The target is a cupin from Chloroflexota, with the sequence: MHHSFSLTDLPDLPDTIAPDGSEIRFLNSSDKGSSMVHTLLRPGSTTQAVHHRTVRERWICIAGQGRLWRSNGHKESVITLKQGVECDISVGTKFQFQADDGDTPLEIIITTTPPWPGDGEAIKCSGKWTPVL

The starting design is an 81-residue minibinder, with the sequence: VKLNPEQQKEFGREIRAALVGIFKARGEILRLRAAGDTDPAKIEAIRKRYAAAFFAFRDTFEKFGLNVSPITDEMFESFFQ

The predicted pose of the binder on its target:
């Protein structure tokens, strides 16, 4: 079976592609409090590194495995992403993430506070790895 | 990581089920609107399934001690306005 990691349990198409190249499916559509999305990165992919101008994010990995690089000019780290891993991306922190090769996409629930403001929020920047989308 | 391997499997199953419920109900309301069907009983039935799935999603994070931003009743109503 080709692409056995197909998203038969999820909508076939994402609602949009994030500035970093990951697939986004909205879990709410309110402009109050926070935005919440399902984020998917296909196996073997590496996102375009970005930082955000105004929002912070809470990440909870719900499927797959991979890694997240973060850098803020003082600290730099790489952590493993797997089911149950929680982390935060503060305002202005550069980040980039990768999904392991294989059959299982990396899936993350991301809550963005304040709600995602739209175009112009994500600023592309240099990252740790070459993007592969 | 606070989840052991058995908890990770259980979490994965439960959160996947709740996500499927959310997206299924979202798809149902979108299809109903695309068909021009404004039957209030159909809309309300879908709203109830969406709300139940969204609260199961919240409850699953809580059951496994994972901190996701508060999920409130207002968050699911935006698709049904």

The site lies mainly on the target's β-strands, where Met36, Ile60, Ile62 and Ile109 form a nonpolar surface with the loop residue Leu27. Polar and charged target residues, including Asp15, Arg58, Gln83, Glu86 and Glu107, make up much of the remainder. The binder meets this site with three helices and the loop between helices 2 and 3. All structures and effects on binding described here come from computational prediction, and none from laboratory measurement.

Round 1 changes Gln8 to Ser in helix 1, and the binder likely ranks alongside the starting design. Gln8 only grazes target Lys82 and Gln83, and the smaller Ser keeps a marginal contact with Gln83. Shortening a side chain that contributes so little appears to cost little. The starting design remains the best design so far.

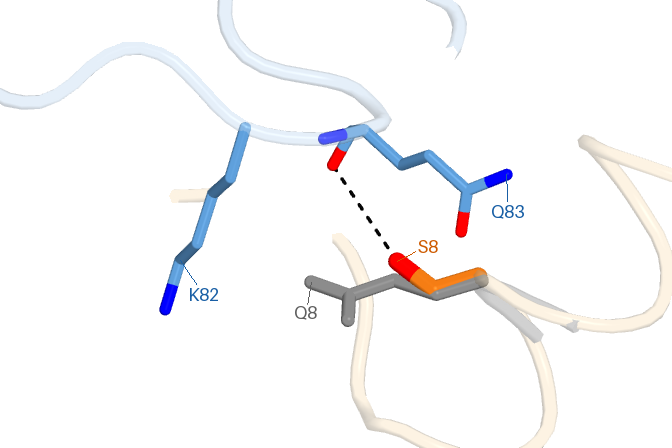
Binder Gln8 (gray) to Ser (orange), with target Lys82 and Gln83 in blue. The close-ups each come from a single predicted structure, whose polar contacts are dashed; the discussion ignores those that don't recur across predictions.

In round 2, after Lys2 to Asn, the binder is predicted to hold the target more tightly than the best design so far does. Neither side chain makes a steady target contact from this N-terminal position, so the effect is probably indirect. Binder Val1 now rests against target Gly84 and forms a backbone-to-backbone hydrogen bond with it, and binder Phe11 reaches target Gln83. Binder Phe23 and Val68 lose contact with target His38 and Ile60, respectively. Asn2 is carried forward.

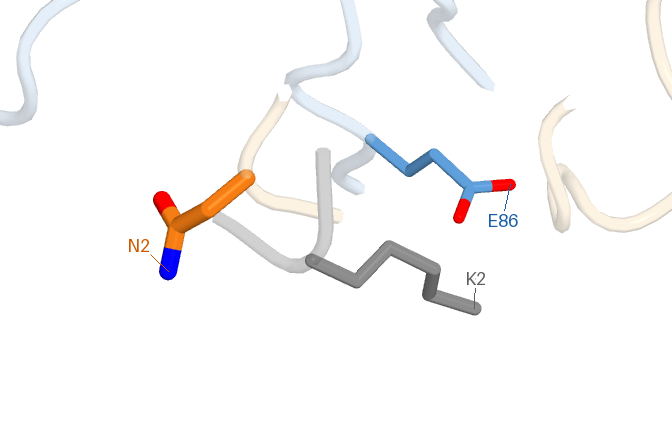
Binder Lys2 to Asn, shown with target Glu86.

Round 3 tests Phe11 to Leu in helix 1, and predicted engagement of the target wanes. Phe11 lies against target Ile62 and Gln83, whereas Leu retains only Gln83. Binder Val1 also releases target Gly84. Leu is hydrophobic too, but it seems to lack the reach that lets the aromatic ring cover Ile62.

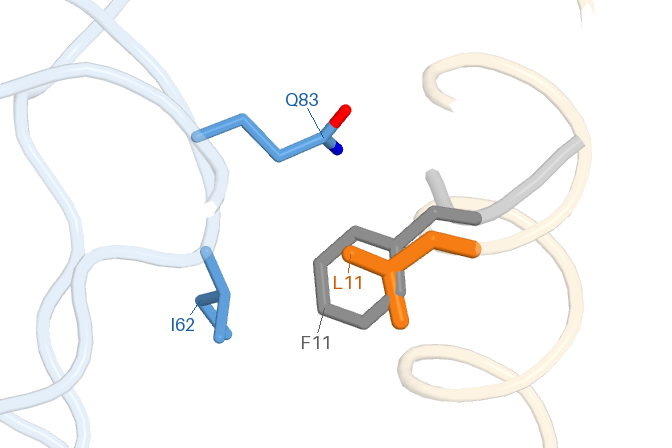
Binder Phe11 to Leu, with target Ile62 and Gln83.

In the Phe54 to Val variant of round 4, the modelled association with the target is weaker than in the best design so far. Phe54 extends from helix 2 to target Met36, whose flexible, sulfur-containing side chain is a good partner for an aromatic ring. The much shorter Val makes no lasting target contact, which probably leaves Met36 less well covered.

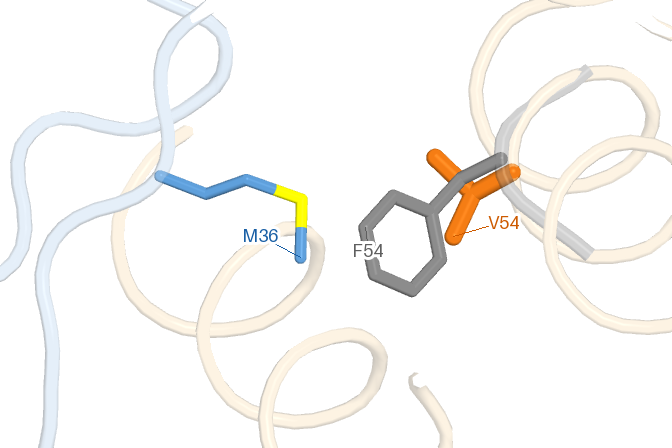
Binder Phe54 to Val, with target Met36.

Round 5 places Leu19 to Phe on the binder, and predicted binding is down against the best design so far. Leu19 in helix 1 sits against target Leu27. Phe gives up that contact and meets target Leu10, His38 and Ile62 instead. Touching more of the target does not ensure a better fit, and the rigid ring may suit this space less well than Leu.

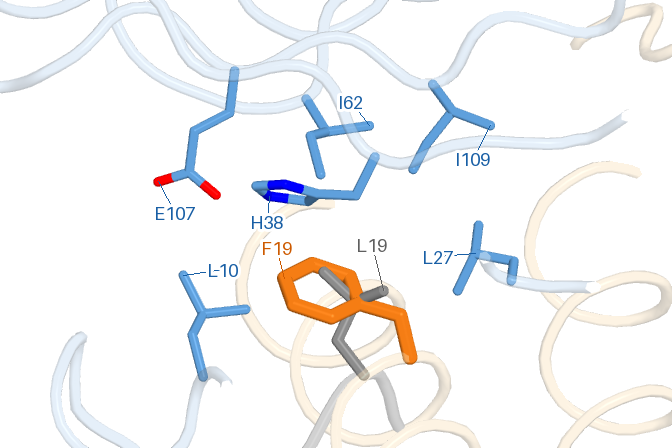
Binder Leu19 to Phe, with target Leu10, Leu27, His38 and Ile62.

With Phe11 to Asp in round 6, the binder likely ranks far below the best design so far. Asp keeps neither of the ring's contacts, with target Ile62 and Gln83, and the binder shifts on the target. Binder Val1 and Tyr50 lose their hydrogen bonds to the target backbone. A short carboxylate is costly to bury beside Ile62, which plausibly explains why it does more harm than Leu.

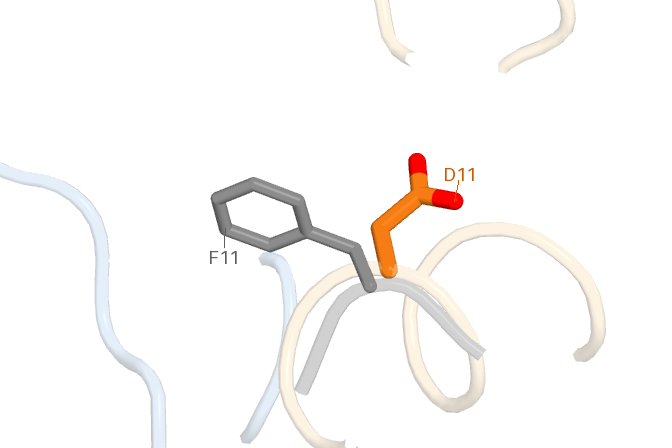
Binder Phe11 to Asp, with the old binder superimposed on the new pose and no target residue near enough to draw.

Round 7 changes Arg16 to Tyr in helix 1, and computed engagement of the target declines. Arg16 forms a salt bridge with target Glu107, while the neutral Tyr only brushes target Ile62, Ala63 and Glu107. The variant appears to surrender a charge pair without gaining close ring packing in return.

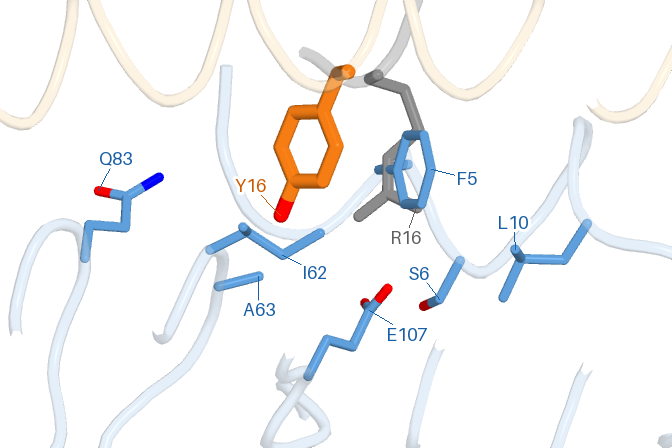
Binder Arg16 to Tyr, with target residues including Ile62, Ala63 and Glu107.

In the Gln8 to Leu variant of round 8, the predicted interaction is weaker than in the best design so far. In that design, which now carries Asn2, Gln8 has a backbone hydrogen bond with target Gln83. Leu replaces it with a packing contact, and the hydrogen bond between binder Val1 and target Gly84 disappears. Nonpolar bulk here may disturb the seating of the binder's N-terminus.

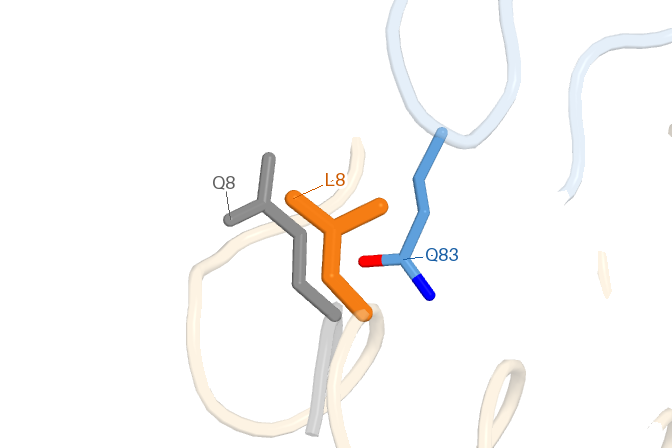
Binder Gln8 to Leu, with target Gln83.

Round 9 introduces Phe23 to Leu in helix 1, and predicted binding is up against the best design so far. Leu keeps the ring's contacts with target Pro11, Arg25 and Leu27, though not with Leu10. Nearby, binder Leu19, Lys24 and Arg26 gain contacts with target His38, Phe5 and Phe26, respectively, while helix 3 loses some packing. The smaller side chain may let helix 1 settle more closely onto the target. Leu23 is carried forward with Asn2.

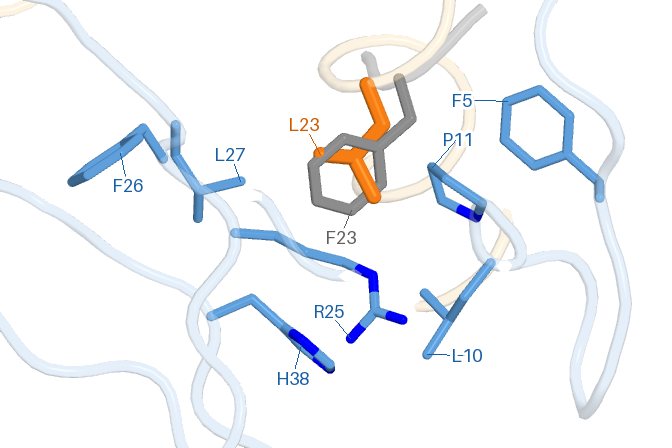
Binder Phe23 to Leu, with target residues including Leu10, Pro11, Arg25 and Leu27.

With Gln8 to Ile in round 10, the binder likely ranks far below the best design so far. Gln8 now only skims target Gln83, whereas Ile presses against it. Binder Phe11 loses Gln83, and binder Val1 trades its hydrogen bond to target Gly84 for one to Glu86. The β-branched Ile may crowd this edge of the site, although the contacts do not fully explain so large a drop.

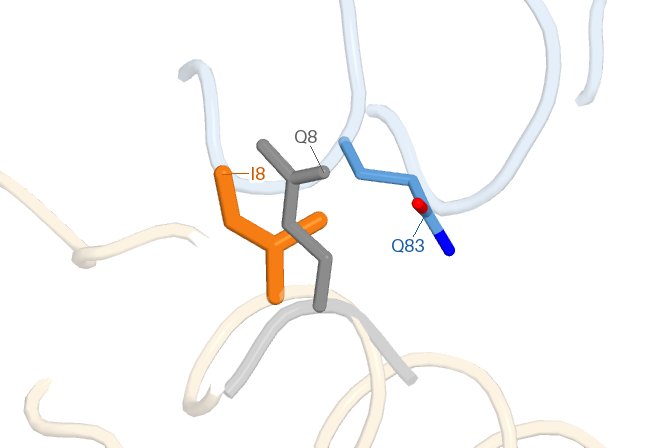
Binder Gln8 to Ile, with target Gln83.

Round 11 tests Met75 to Asn in helix 3, and modelled engagement of the target weakens. Met75 lies across target Asn28, Ser34 and Met36. Asn exchanges these contacts for a hydrogen bond to the backbone of target Lys32, and binder Pro70 and Glu74 lose their packing. The new polar bond apparently cannot replace the surface covered by a long nonpolar side chain.

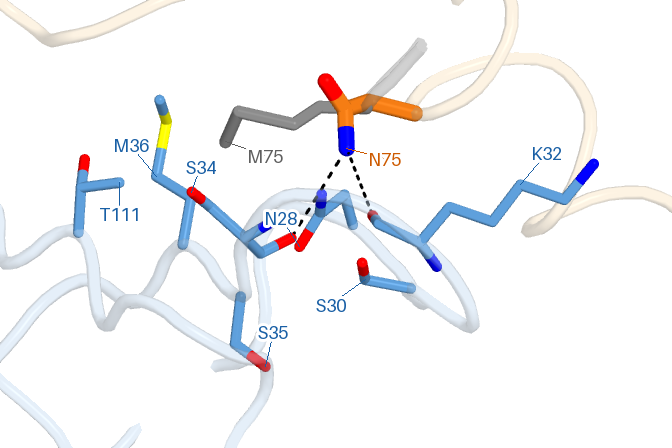
Binder Met75 to Asn, with target residues including Asn28, Lys32, Ser34 and Met36.

In the Asn67 to Glu variant of round 12, the association is predicted to be weaker than in the best design so far. This loop residue keeps its backbone hydrogen bond to target Glu86 and adds both a backbone hydrogen bond and a salt bridge to target Arg58. However, binder Pro70 leaves Arg58, and binder Val20 and Lys24 lose their target contacts. These losses, or repulsion from Glu86, may outweigh the new charge pair.

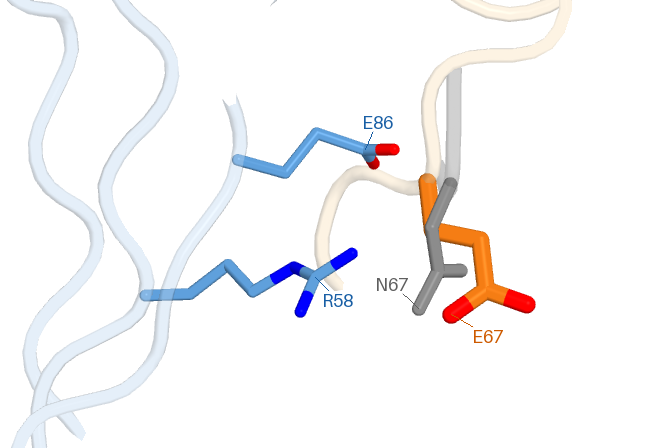
Binder Asn67 to Glu, with target Arg58 and Glu86.

Round 13 puts Gln8 to His on the binder, and computed binding is down against the best design so far. His packs against target Gln83 and hydrogen-bonds to it, where Gln made only slight contact. Elsewhere, binder Pro70 loses target Arg58 and Thr111. As with Leu and Ile, closer contact with Gln83 accompanies a poorer result, but the local contacts give no clear cause.

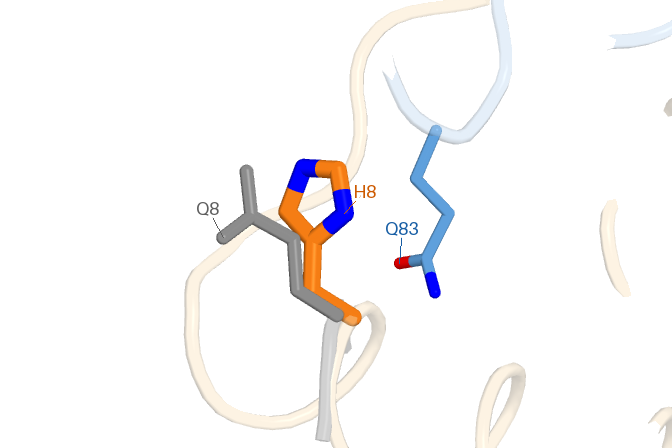
Binder Gln8 to His, with target Gln83.

With Phe11 to His in round 14, the binder likely ranks far below the best design so far. His loses target Ile62 and scarcely reaches Gln83, and binder Phe57 separates from target Leu27. Taken with Leu and Asp, the smaller, polar imidazole suggests that position 11 needs both size and hydrophobicity.

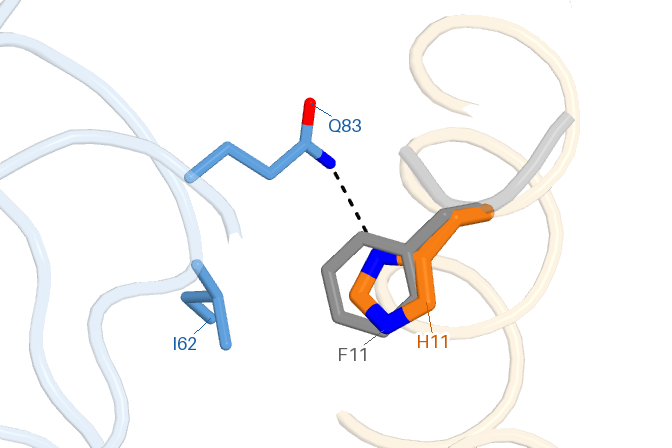
Binder Phe11 to His, with target Ile62 and Gln83.

In round 15, after Ser78 to Asp in helix 3, the binder is expected to hold the target about as tightly as the best design so far does. Ser78 hydrogen-bonds to the backbone of target Ser29 and touches Ser30. Asp makes only glancing contact with target Ser29, Lys32 and Gly33, so the serine's interactions with this loop seem dispensable. Ser78 is retained.

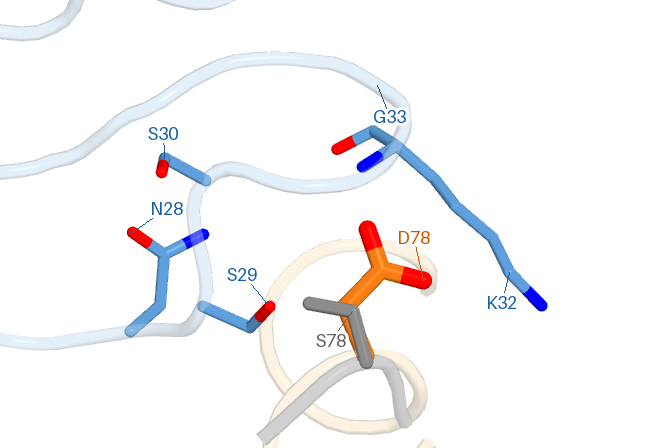
Binder Ser78 to Asp, with target Ser29, Ser30, Lys32 and Gly33.

Round 16 changes Asn67 to Tyr, and predicted engagement of the target wanes. The backbone still hydrogen-bonds to target Glu86 and now also to Arg58, but the ring adds no packing. Binder Pro70 loses target Arg58 and Thr111, while binder Ser69 takes up Thr111. Glu produces a similar rearrangement, suggesting that Asn supports a loop shape that these larger side chains alter.

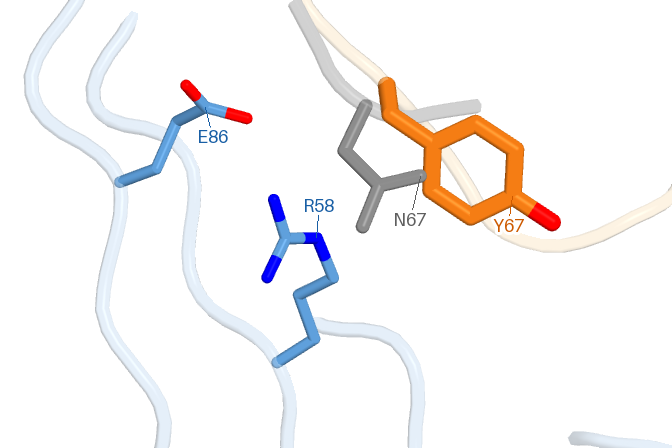
Binder Asn67 to Tyr, with target Arg58 and Glu86.

In the Val20 to Tyr variant of round 17, the modelled interaction is far weaker than in the best design so far. Val20 in helix 1 fits against target Asp9, which Tyr hardly touches, and binder Arg26 loses its packing against target Phe26. The large ring may not fit where the compact Val does, though these modest changes leave the size of the effect unexplained.

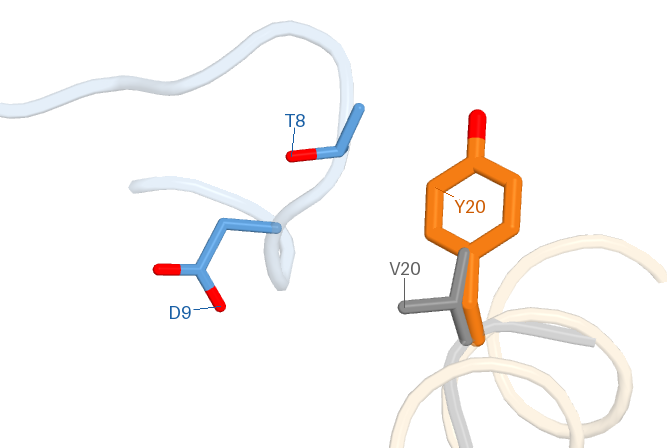
Binder Val20 to Tyr, with target Thr8 and Asp9.

Round 18 introduces Leu3 to Pro near the N-terminus, and predicted binding is down against the best design so far. Leu3 lightly touches target Gln83 and Gly84, while Pro has no stable target contact. The backbone hydrogen bond between binder Val1 and target Gly84 is also lost, possibly because proline restricts the shapes this segment can adopt.

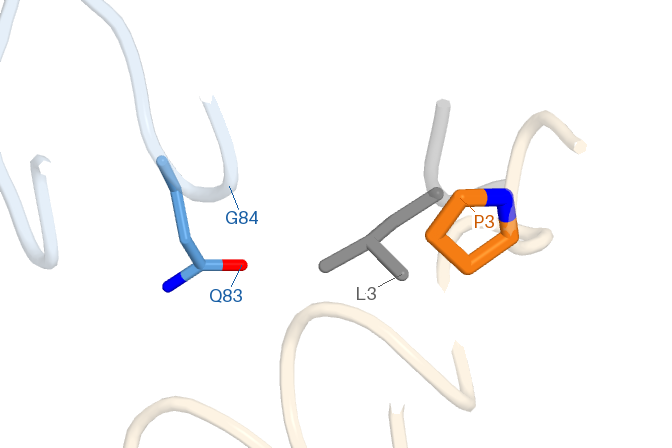
Binder Leu3 to Pro, with target Gln83 and Gly84.

With Leu66 to Ile in round 19, the binder likely ranks level with the best design so far. From the loop after helix 2, Ile preserves the contacts with target Ile60 and Glu86 but not Gly84. Binder Lys24 also loses target Phe5. An aliphatic side chain of the same size appears sufficient here, and Leu66 stays in place.

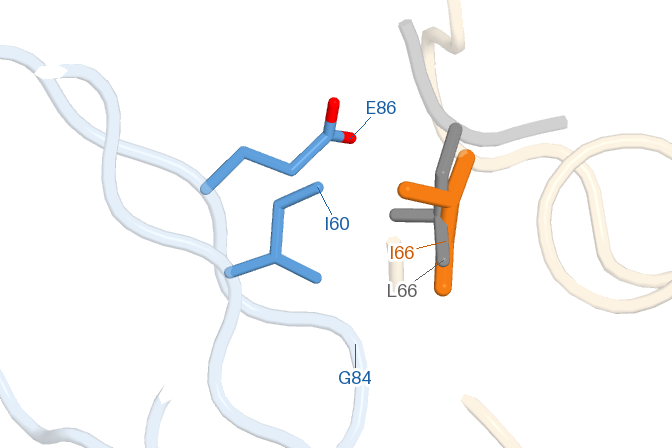
Binder Leu66 to Ile, with target Ile60, Gly84 and Glu86.

The best design overall combines the substitutions Lys2 to Asn and Phe23 to Leu. It ranks far above the starting design in predicted binding, and its interface is modelled with confidence.

Its sequence is: VNLNPEQQKEFGREIRAALVGILKARGEILRLRAAGDTDPAKIEAIRKRYAAAFFAFRDTFEKFGLNVSPITDEMFESFFQ

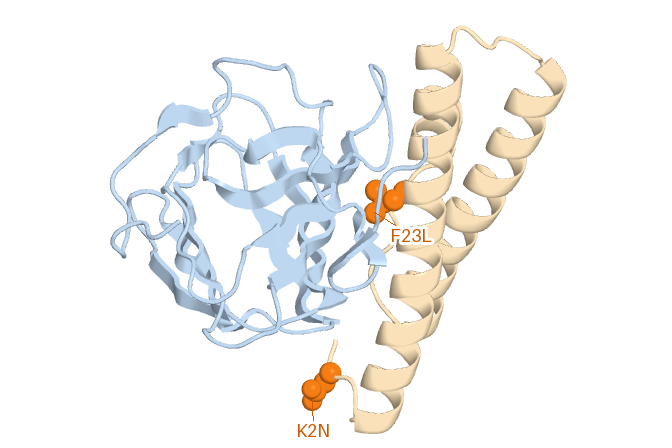
The whole final complex, with the target in pale blue, the binder in pale orange and the substituted side chains, Asn2 and Leu23, as orange spheres.

The predictions favor a binder that covers the target's nonpolar surface with hydrophobic side chains of well-matched size. Binder Phe11 on target Ile62, Phe54 on target Met36 and Met75 across target Asn28, Ser34 and Met36 all fare better than their smaller or more polar replacements. Binder Ile15, Phe57 and Phe61 share this surface but are untested. Further along helix 1 from Phe11, aliphatic residues outperform aromatic ones, with Leu preferred at binder positions 19 and 23 and Val at 20. Position 66 accepts either Leu or Ile.

Among polar residues, the predictions favor binder Arg16 opposite target Glu107, Asn at position 67, and Asn at position 2, which accompanies backbone pairing of binder Val1 with target Gly84. Binder position 8 suits Gln, or Ser in the starting design, and position 78 tolerates Ser or Asp. The binder substitutions to avoid most are Asp or His at 11, Ile at 8 and Tyr at 20. Leu or His at 8, Pro at 3, Tyr at 16 and Glu or Tyr at 67 also lower predicted binding, even where they add a hydrogen bond or salt bridge.